# Antibody recognition of a phage gp6-like connector protein

The target is a phage gp6-like head-tail connector protein from Planctomycetaceae, possibly a single domain of it. Its binding site combines a strand and loop bearing an exposed methionine, an adjoining helical surface, and the start of an acidic tail.

Target sequence: MSKTDDRIPIVKGITMTPMGEVSIDPALDERLCDLAIEMQGPDDLPVDVEHVVAALILASREAKVPEDYELKPRDRSLKAILRPHIRTIFQRYGGRVCEEEDLQEEE

Starting antibody variable domains: VH: QVQLVESGGGVVQPGRSLRLSCAASGFTISDYYMHWIRQSPGKGLEWVAIIWDGGNQKYYADSVKGRFTISRDNSKNTLYLQMNSLRAEDTAVYYCAKDLYYSGVPSVYFDVWGQGTTVTVSS VL: DIQMTQSPSTLSTSVGDRVTITCRASQSKSNRLAWYQQKPGKAPKLLIYKASTLQSGVPSRFSGSGSGTEFTLTISSLQPDDFATYYCQQASNYVTFGQGTKLEIK

Predicted complex (target, then binder):
């Protein structure tokens, strides 16, 4: 059975199963890293790729980005959409996405 | 402190309906992905359904699609499973379970389970 | 759909033994894999998540390892409280459990 039958598109190159398995086109690796760095300011938050991906999923759930949206460098519109989600992740959830390890400081 | 308690199981004839309830305490269910999982001697542990945190997105195992409906009542902090057109192969202990994380992505690690409620479907 | 096959199905063993239980995936998968312990009449209890991360409150004699198609649960020195059935569980398109490994007193 093909995994593509159940995948939920988030943006171009990123899909997820209903069970939360995220698939990212490797061609996006550099763009996602760059976006994470761009999202660290001005709040000086330790934003990583996982936070960016979580914010994209949340924005997609709110229909604020279309499923065929193409990630591009220095996208001011996208950053404005993602910033509230990034702030909520850090303010409400302590920067945790998909893991509780950060609360226990096990690393 | 964090607890899930299922109820509503029983013995019913094929074709009948049952509604299972899962009362949560110690956390707010609307903040989490919530699941139903069942266990039978013939099929072991079998995932049944998920309801996404905060939203109305719901997904089902193929074996129950179209017959079962997962839902929740946030004011009662309670998860439900409406089971229609029951079949003998639905006979199982039904557990509700909390997903470990309450972020935008299901982790699908079940850190809290209820005690289970038994559904027996037989003539 | 990824199926998980556990081995052995039943293991007779003694207190103090080192126990290894294996779960094999039908195709290569991510580390989104969990191990559960279940005692008769009780719900499963989460032991390990992310293939190797120990859940809070679980004794350090439990450990998990593996990647790709083969994942293992190890109990370094079996205690009386550890006689139970153990399940692996994965998530991809579906959530799939292994069929279980029953750990019995020899």
């Amino acid at each position: 059975m093909s995994k593509t039958d159940d995948r939920i598109p988030i943006v171009k190159g990123i899909t997820m199963t209903p069970m939360g398995e995220v698939s990212i086109d490797p061609a996006l690796d550099e763009r996602l890293c760059d976006l994470a760095i761009e999202m660290q300011g001005p709040d000086d938050l330790p934003v990583d790729v996982e936070h960016v991906v979580a914010a994209l999923i949340l924005a997609s759930r709110e229909a604020k980005v279309p499923e065929d949206y193409e990630l591009k460098p220095r996208d001011r519109s996208l950053k404005a959409i993602l910033r509230p989600h990034i702030r909520t992740i850090f303010q409400r959830y302590g920067g945790r996405v998909c893991e509780e390890e950060d609360l226990q400081e096990e690393e | 402190q964090v607890q899930l308690v299922e109820s509503g199981g029983g013995v019913v004839q094929p074709g009948r309906s049952l509604r299972l309830s899962c009362a949560a305490s110690g956390f707010t269910i609307s903040d989490y992905y919530m699941h139903w999982i069942r266990q039978s001697p013939g099929k072991g542990l079998e995932w049944v359904a998920i309801i996404w945190d905060g939203g109305n997105q719901k997904y089902y195992a193929d074996s129950v699609k179209g017959r079962f409906t997962i839902s929740r009542d946030n004011s009662k902090n309670t998860l439900y499973l409406q089971m229609n057109s029951l079949r003998a192969e639905d006979t199982a202990v039904y557990y509700c379970a909390k997903d470990l994380y309450y972020s935008g992505v299901p982790s699908v690690y079940f850190d809290v389970w209820g005690q289970g409620t038994t559904v027996t479907v037989s003539s | 759909d990824i199926q998980m096959t556990q081995s052995p199905s039943t293991l007779s063993t003694s207190v103090g033994d080192r126990v290894t239980i294996t779960c094999r995936a039908s195709q290569s998968k991510s580390n989104r894999l969990a191990w559960y312990q279940q005692k008769p009449g009780k719900a499963p209890k989460l032991l390990i998540y992310k293939a190797s991360t120990l859940q809070s409150g679980v004794p350090s004699r439990f450990s998990g390892s593996g990647s790709g198609t083969e994942f293992t649960l190890t109990i370094s020195s079996l205690q009386p409280d550890d006689f139970a059935t153990y399940y692996c569980q994965q998530a991809s398109n579906y959530v799939t459990f292994g069929q279980g490994t029953k750990l019995e007193i020899k």

Antibody residues are labelled heavy or light and numbered sequentially along each chain; all other residues belong to the target. Every structure and every effect of a substitution is inferred by computation, with nothing measured. Each variant is built on, and compared with, the best design so far, called the working design.

## 1. Heavy W52R and light S92R

This pair ranks worse than the starting design. Heavy W52, in CDR-H2, lies against target I8, M16, P18 and R61 and hydrogen-bonds to the P18 backbone, while the light S92 backbone bonds to T17. The variant cannot be placed reliably, so its contacts are unknown. An arginine may be ill suited to a greasy patch beside R61, but either substitution could be responsible.

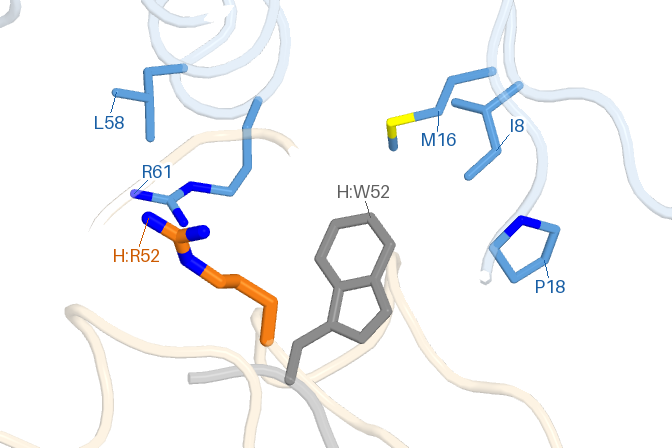
Heavy W52R near target I8, M16, P18 and R61, with the old side chain gray, the new one orange and target residues blue. Only one of the repeated predictions is pictured each time, with dashes for its possible hydrogen bonds; some don't hold up in repeat predictions, and the text doesn't count them.

## 2. Heavy Y102W and light Y94F

The ranking holds steady. Tryptophan at heavy 102, in CDR-H3, rests on target Y93 as tyrosine does. Light 94 exchanges glancing contacts with D6 and M19 for packing against K3. Both positions stay aromatic, and neither substitution is kept.

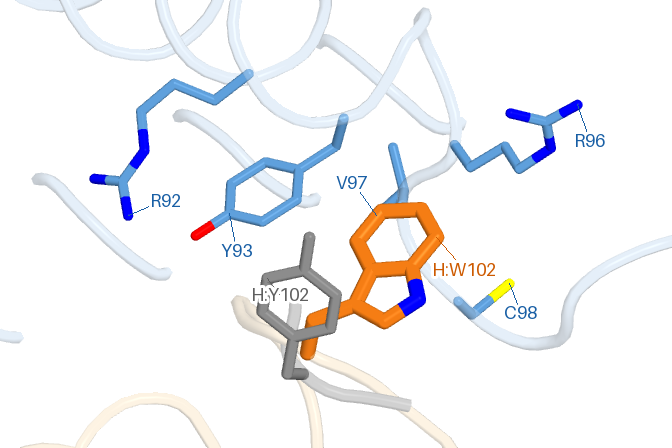
Heavy Y102W beside target Y93, R96 and V97.

## 3. Heavy W52Y and heavy V108A

Together these substitutions are predicted to strengthen binding. The tyrosine retains packing on target M16 and R61 and the bond to the P18 backbone, while heavy Y59 takes over the contact with I8. Alanine at heavy 108 still reaches M19. New hydrogen bonds join heavy Q57 to R61 and light Y94 to D6. Smaller side chains may let neighbouring residues settle closer, although the credit cannot be divided. This becomes the working design.

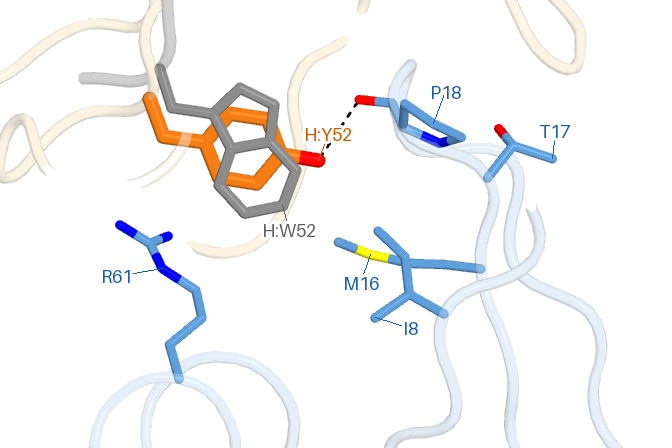
Heavy W52Y among target I8, M16, P18 and R61.

## 4. Heavy Y59R and heavy Y101D

The variant underperforms in silico. Arginine at heavy 59 keeps target P18 but loses I8, and neighbouring heavy Y52 leaves M16 and R61. Heavy Y101 packs on C98 and E99 and hydrogen-bonds to the latter, whereas aspartate only grazes C98. Disturbed aromatic packing and an acid placed near the acidic tail are both plausible causes.

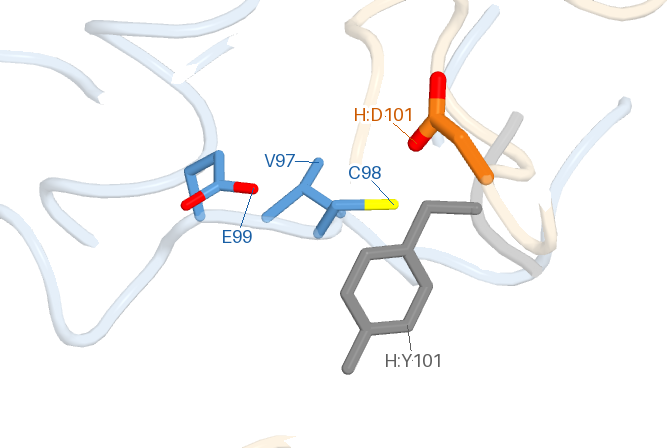
Heavy Y101D near target V97, C98 and E99.

## 5. Heavy Y101K and heavy Y102L

No appreciable change in rank follows. The lysine gives up the tyrosine's contacts with target C98 and E99 and merely brushes E100, forming no salt bridge. The leucine moves from Y93 to C98. Neither ring appears essential in this pose.

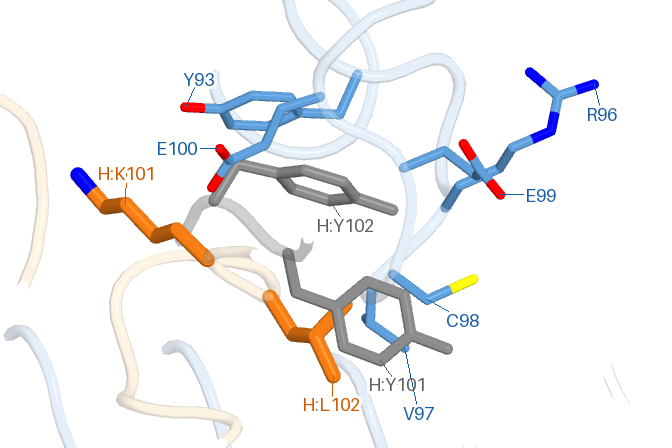
Heavy Y101K and Y102L alongside target Y93, C98, E99 and E100.

## 6. Heavy Y101S and heavy S103D

This variant ranks level with the working design. Serine at heavy 101 only skims target V97 and C98, and heavy 103 loosens its contact with Y93 on becoming aspartate. Since removing the heavy Y101 ring is again tolerated, its loss alone probably does not explain variant 4.

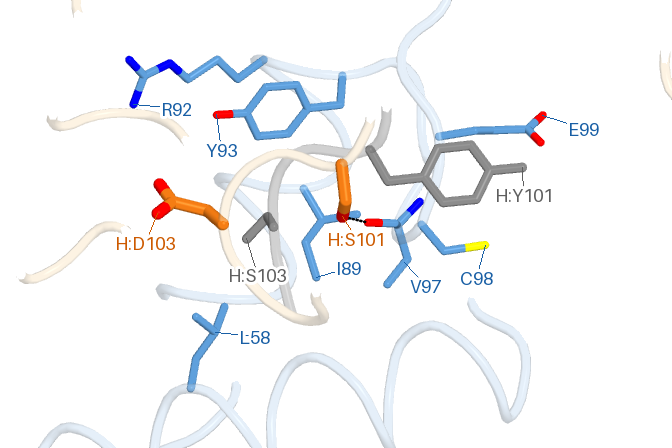
Heavy Y101S and S103D near target Y93, V97, C98 and E99.

## 7. Heavy Y101L and light N93S

Predicted binding is essentially unchanged. The leucine finds no lasting partner, and light 93, in CDR-L3, remains at the fringe of target T17 to M19. The bond from heavy Q57 to R61 disappears, as in the two preceding variants, suggesting that it contributes little.

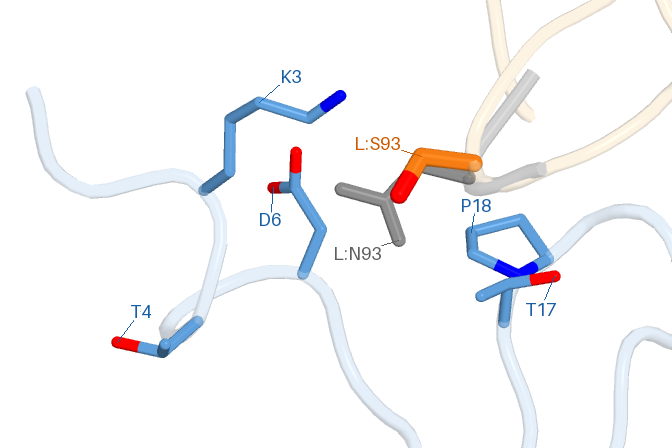
Light N93S near target K3, T4, T17 and P18.

## 8. Light R32I and light Y49R

These substitutions are predicted to weaken binding. Light R32, in CDR-L1, hydrogen-bonds to the target M19 backbone and lies against E21; isoleucine cannot donate that bond and loses contact. At framework position light 49, arginine replaces packing on E99 with marginal contacts. Losing the backbone bond is a likely cause, though it is not tested alone.

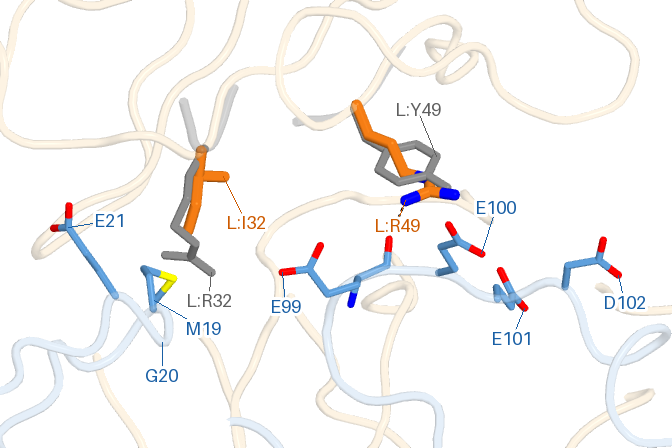
Light R32I and Y49R with target M19 to E21 and E99 to D102.

## 9. Heavy D31N and light A91R

The resulting design ranks worse. Neutralising heavy D31, in CDR-H1, removes its salt bridge with target R92. The arginine at light 91 gains packing on M19 and G20 and a bond to the M19 backbone, but heavy A108 loses M19 and light S30 loses its bond to E21. A long side chain may crowd the residues already surrounding the methionine.

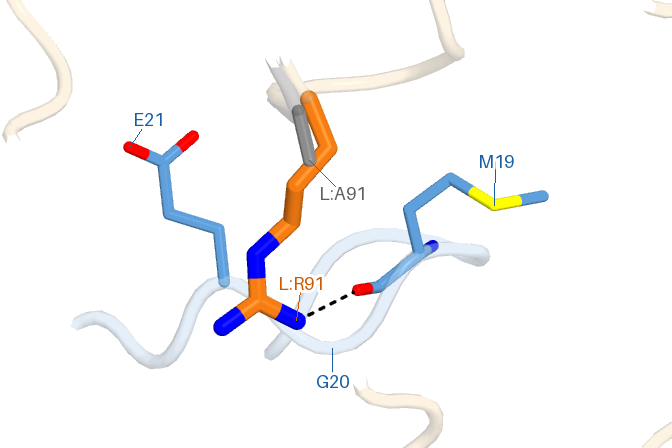
Light A91R against target M19, G20 and E21.

## 10. Heavy I50V and heavy Y102Q

The pair performs about as well as the working design in silico. Valine at heavy 50 preserves hydrophobic contact with target M19, and glutamine at heavy 102 still lies on Y93. Heavy Y101 and light Y49 stop packing on E99 without evident penalty.

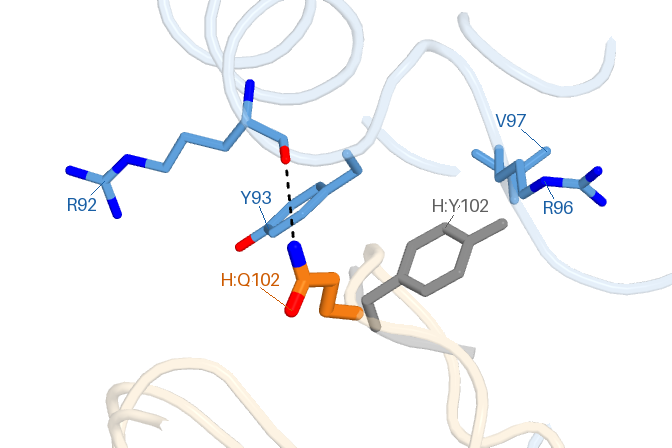
Heavy Y102Q beside target R92, Y93 and R96.

## 11. Heavy Y101R and light N31K

Again the rank scarcely moves. The arginine turns from target C98 and E99 towards Y93, while heavy Y109 picks up E99. Light 31 makes no stable contact as either residue. Neither added positive charge forms a salt bridge, despite the acidic tail.

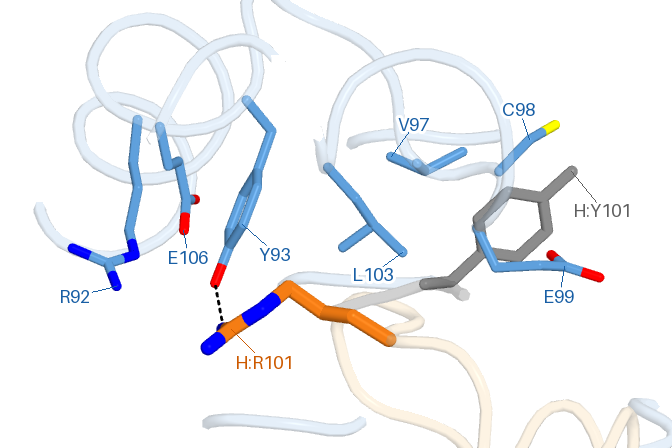
Heavy Y101R near target Y93, C98 and E99.

## 12. Heavy S103G and light S30R

The effect on predicted binding is negligible. Glycine surrenders the packing on target Y93 and just reaches L58. Light 30 loses its hydrogen bond to E21 and approaches E101 and D102, but light K29 forms a salt bridge with E21, perhaps compensating.

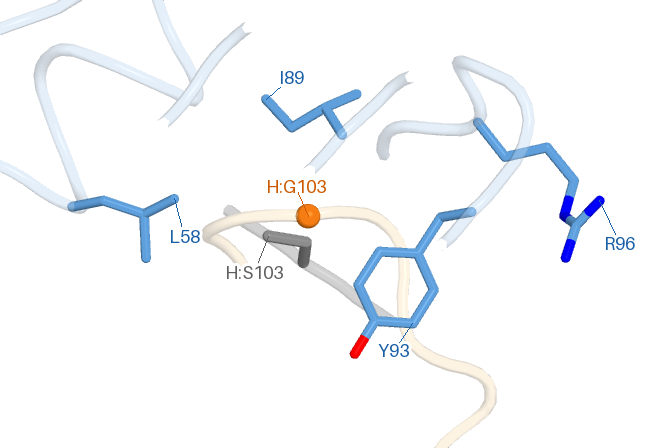
Heavy S103G near target L58, I89 and Y93.

## 13. Heavy Y33E and light N31I

This combination underperforms the working design in silico. Glutamate converts the hydrogen bond between heavy Y33 and target R61 into a salt bridge, while light 31 stays out of contact. Heavy D53 already pairs with R61 in the starting design, so a second acid may offer less than the ring it replaces. An indirect effect of the isoleucine remains possible.

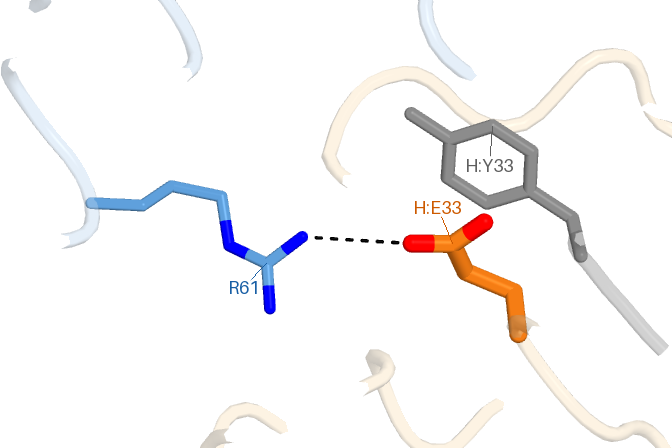
Heavy Y33E facing target R61.

## 14. Heavy D31E and light A91G

The variant ranks neither better nor worse. Glutamate fails to maintain the salt bridge with target R92, glycine remains loosely beside M19, and light S92 gains a bond to E21. That the salt bridge can be spared here points to the bulky light R91 as the likelier liability in variant 9.

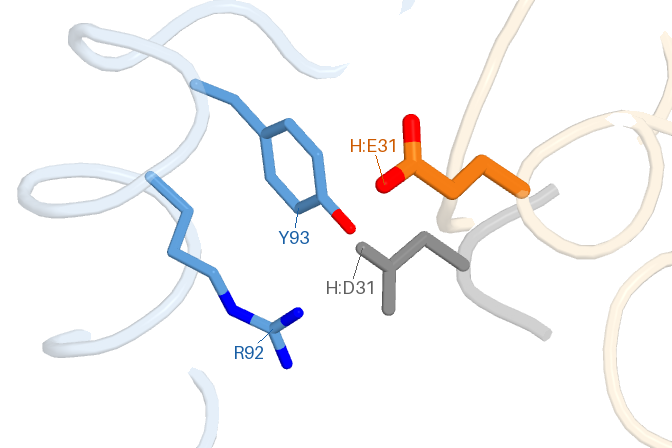
Heavy D31E near target R92 and Y93.

## 15. Heavy V105F and heavy S107P

The variant ranks far better, and its pose shifts. Whereas valine at heavy 105 rests only on target G20, phenylalanine reaches the helical surface, packing on E50, H51, A54, I89 and V97. Proline turns a marginal contact at heavy 107 into packing on M19 and G20. Heavy D31 also engages Y93, and heavy Y33 now packs on R61.

The ring probably fills a largely hydrophobic hollow while the proline stiffens CDR-H3, but their contributions are not separated. Both substitutions enter the working design.

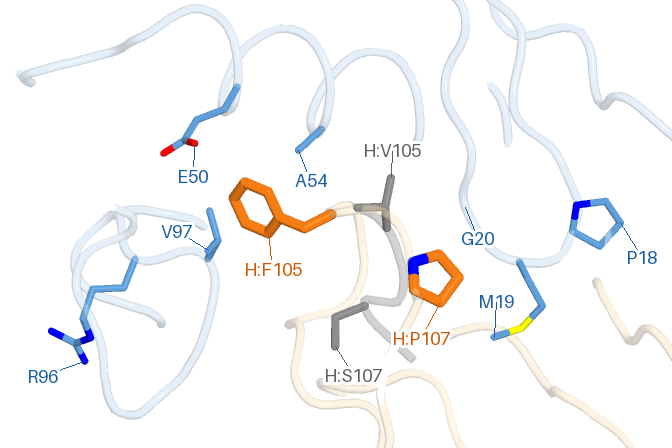
Heavy V105F and S107P with target M19, G20, E50, A54 and V97.

## 16. Light K50Y and light S56Y

These CDR-L2 substitutions are predicted to weaken binding severely. Light K50 has no stable partner, and its replacement packs on target E99, but tyrosine at light 56 forfeits the serine's hydrogen bond to E100. The pose moves, separating heavy D31 from Y93 and heavy Y52 from I8. Two bulky rings and one less positive charge beside the acidic tail may unsettle the whole interface.

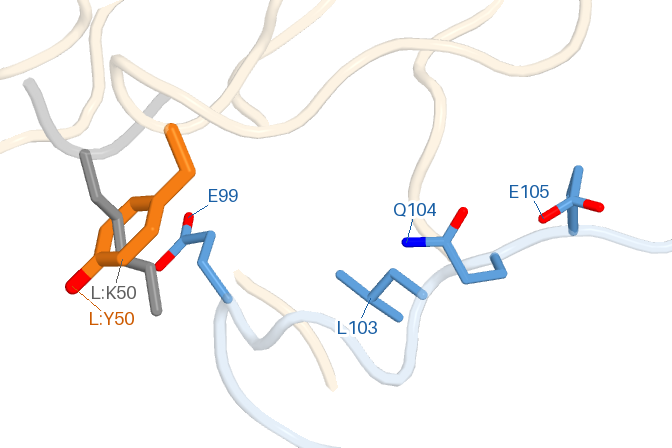
Light K50Y near target E99, L103 and Q104.

## What the target favors

The best design is variant 15, which carries heavy W52Y, V105F, S107P and V108A and ranks far better than the start, with a confidently predicted interface.

Final sequences: VH: QVQLVESGGGVVQPGRSLRLSCAASGFTISDYYMHWIRQSPGKGLEWVAIIYDGGNQKYYADSVKGRFTISRDNSKNTLYLQMNSLRAEDTAVYYCAKDLYYSGFPPAYFDVWGQGTTVTVSS VL: DIQMTQSPSTLSTSVGDRVTITCRASQSKSNRLAWYQQKPGKAPKLLIYKASTLQSGVPSRFSGSGSGTEFTLTISSLQPDDFATYYCQQASNYVTFGQGTKLEIK

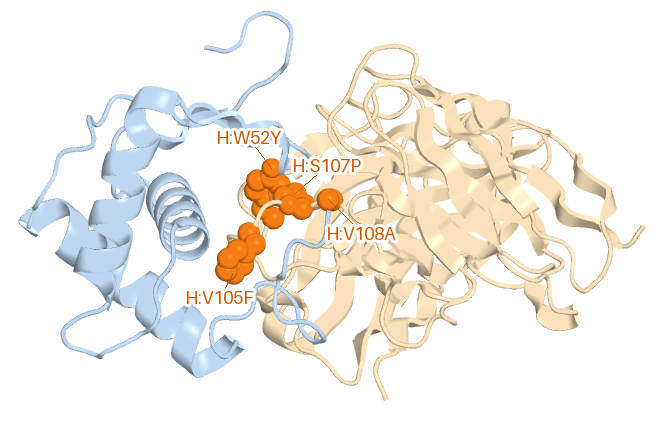
The final complex, with the target pale blue, the antibody pale orange and side chains that differ from the start as orange spheres.

The predictions favor an aromatic ring at heavy 105 against target A54, I89 and V97, together with proline at heavy 107 over M19 and G20. Target M19 sits in a largely hydrophobic enclosure that includes heavy W47, I50 and F110 and light A91 and V95, with light R32 donating hydrogen bonds to the adjacent backbone. Tyrosines at heavy 33, 52 and 59 cover I8, M16, P18 and R61, while heavy D53 supplies the countercharge to R61.

Heavy 101 to 103 accept varied side chains, at least in the earlier pose, and adding positive charge there brings no predicted gain. Although each was tested only within a pair, the changes to avoid are charged replacements for the rings at heavy 33, 52 and 59, bulk at light 91, loss of light R32, and tyrosines at light 50 and 56.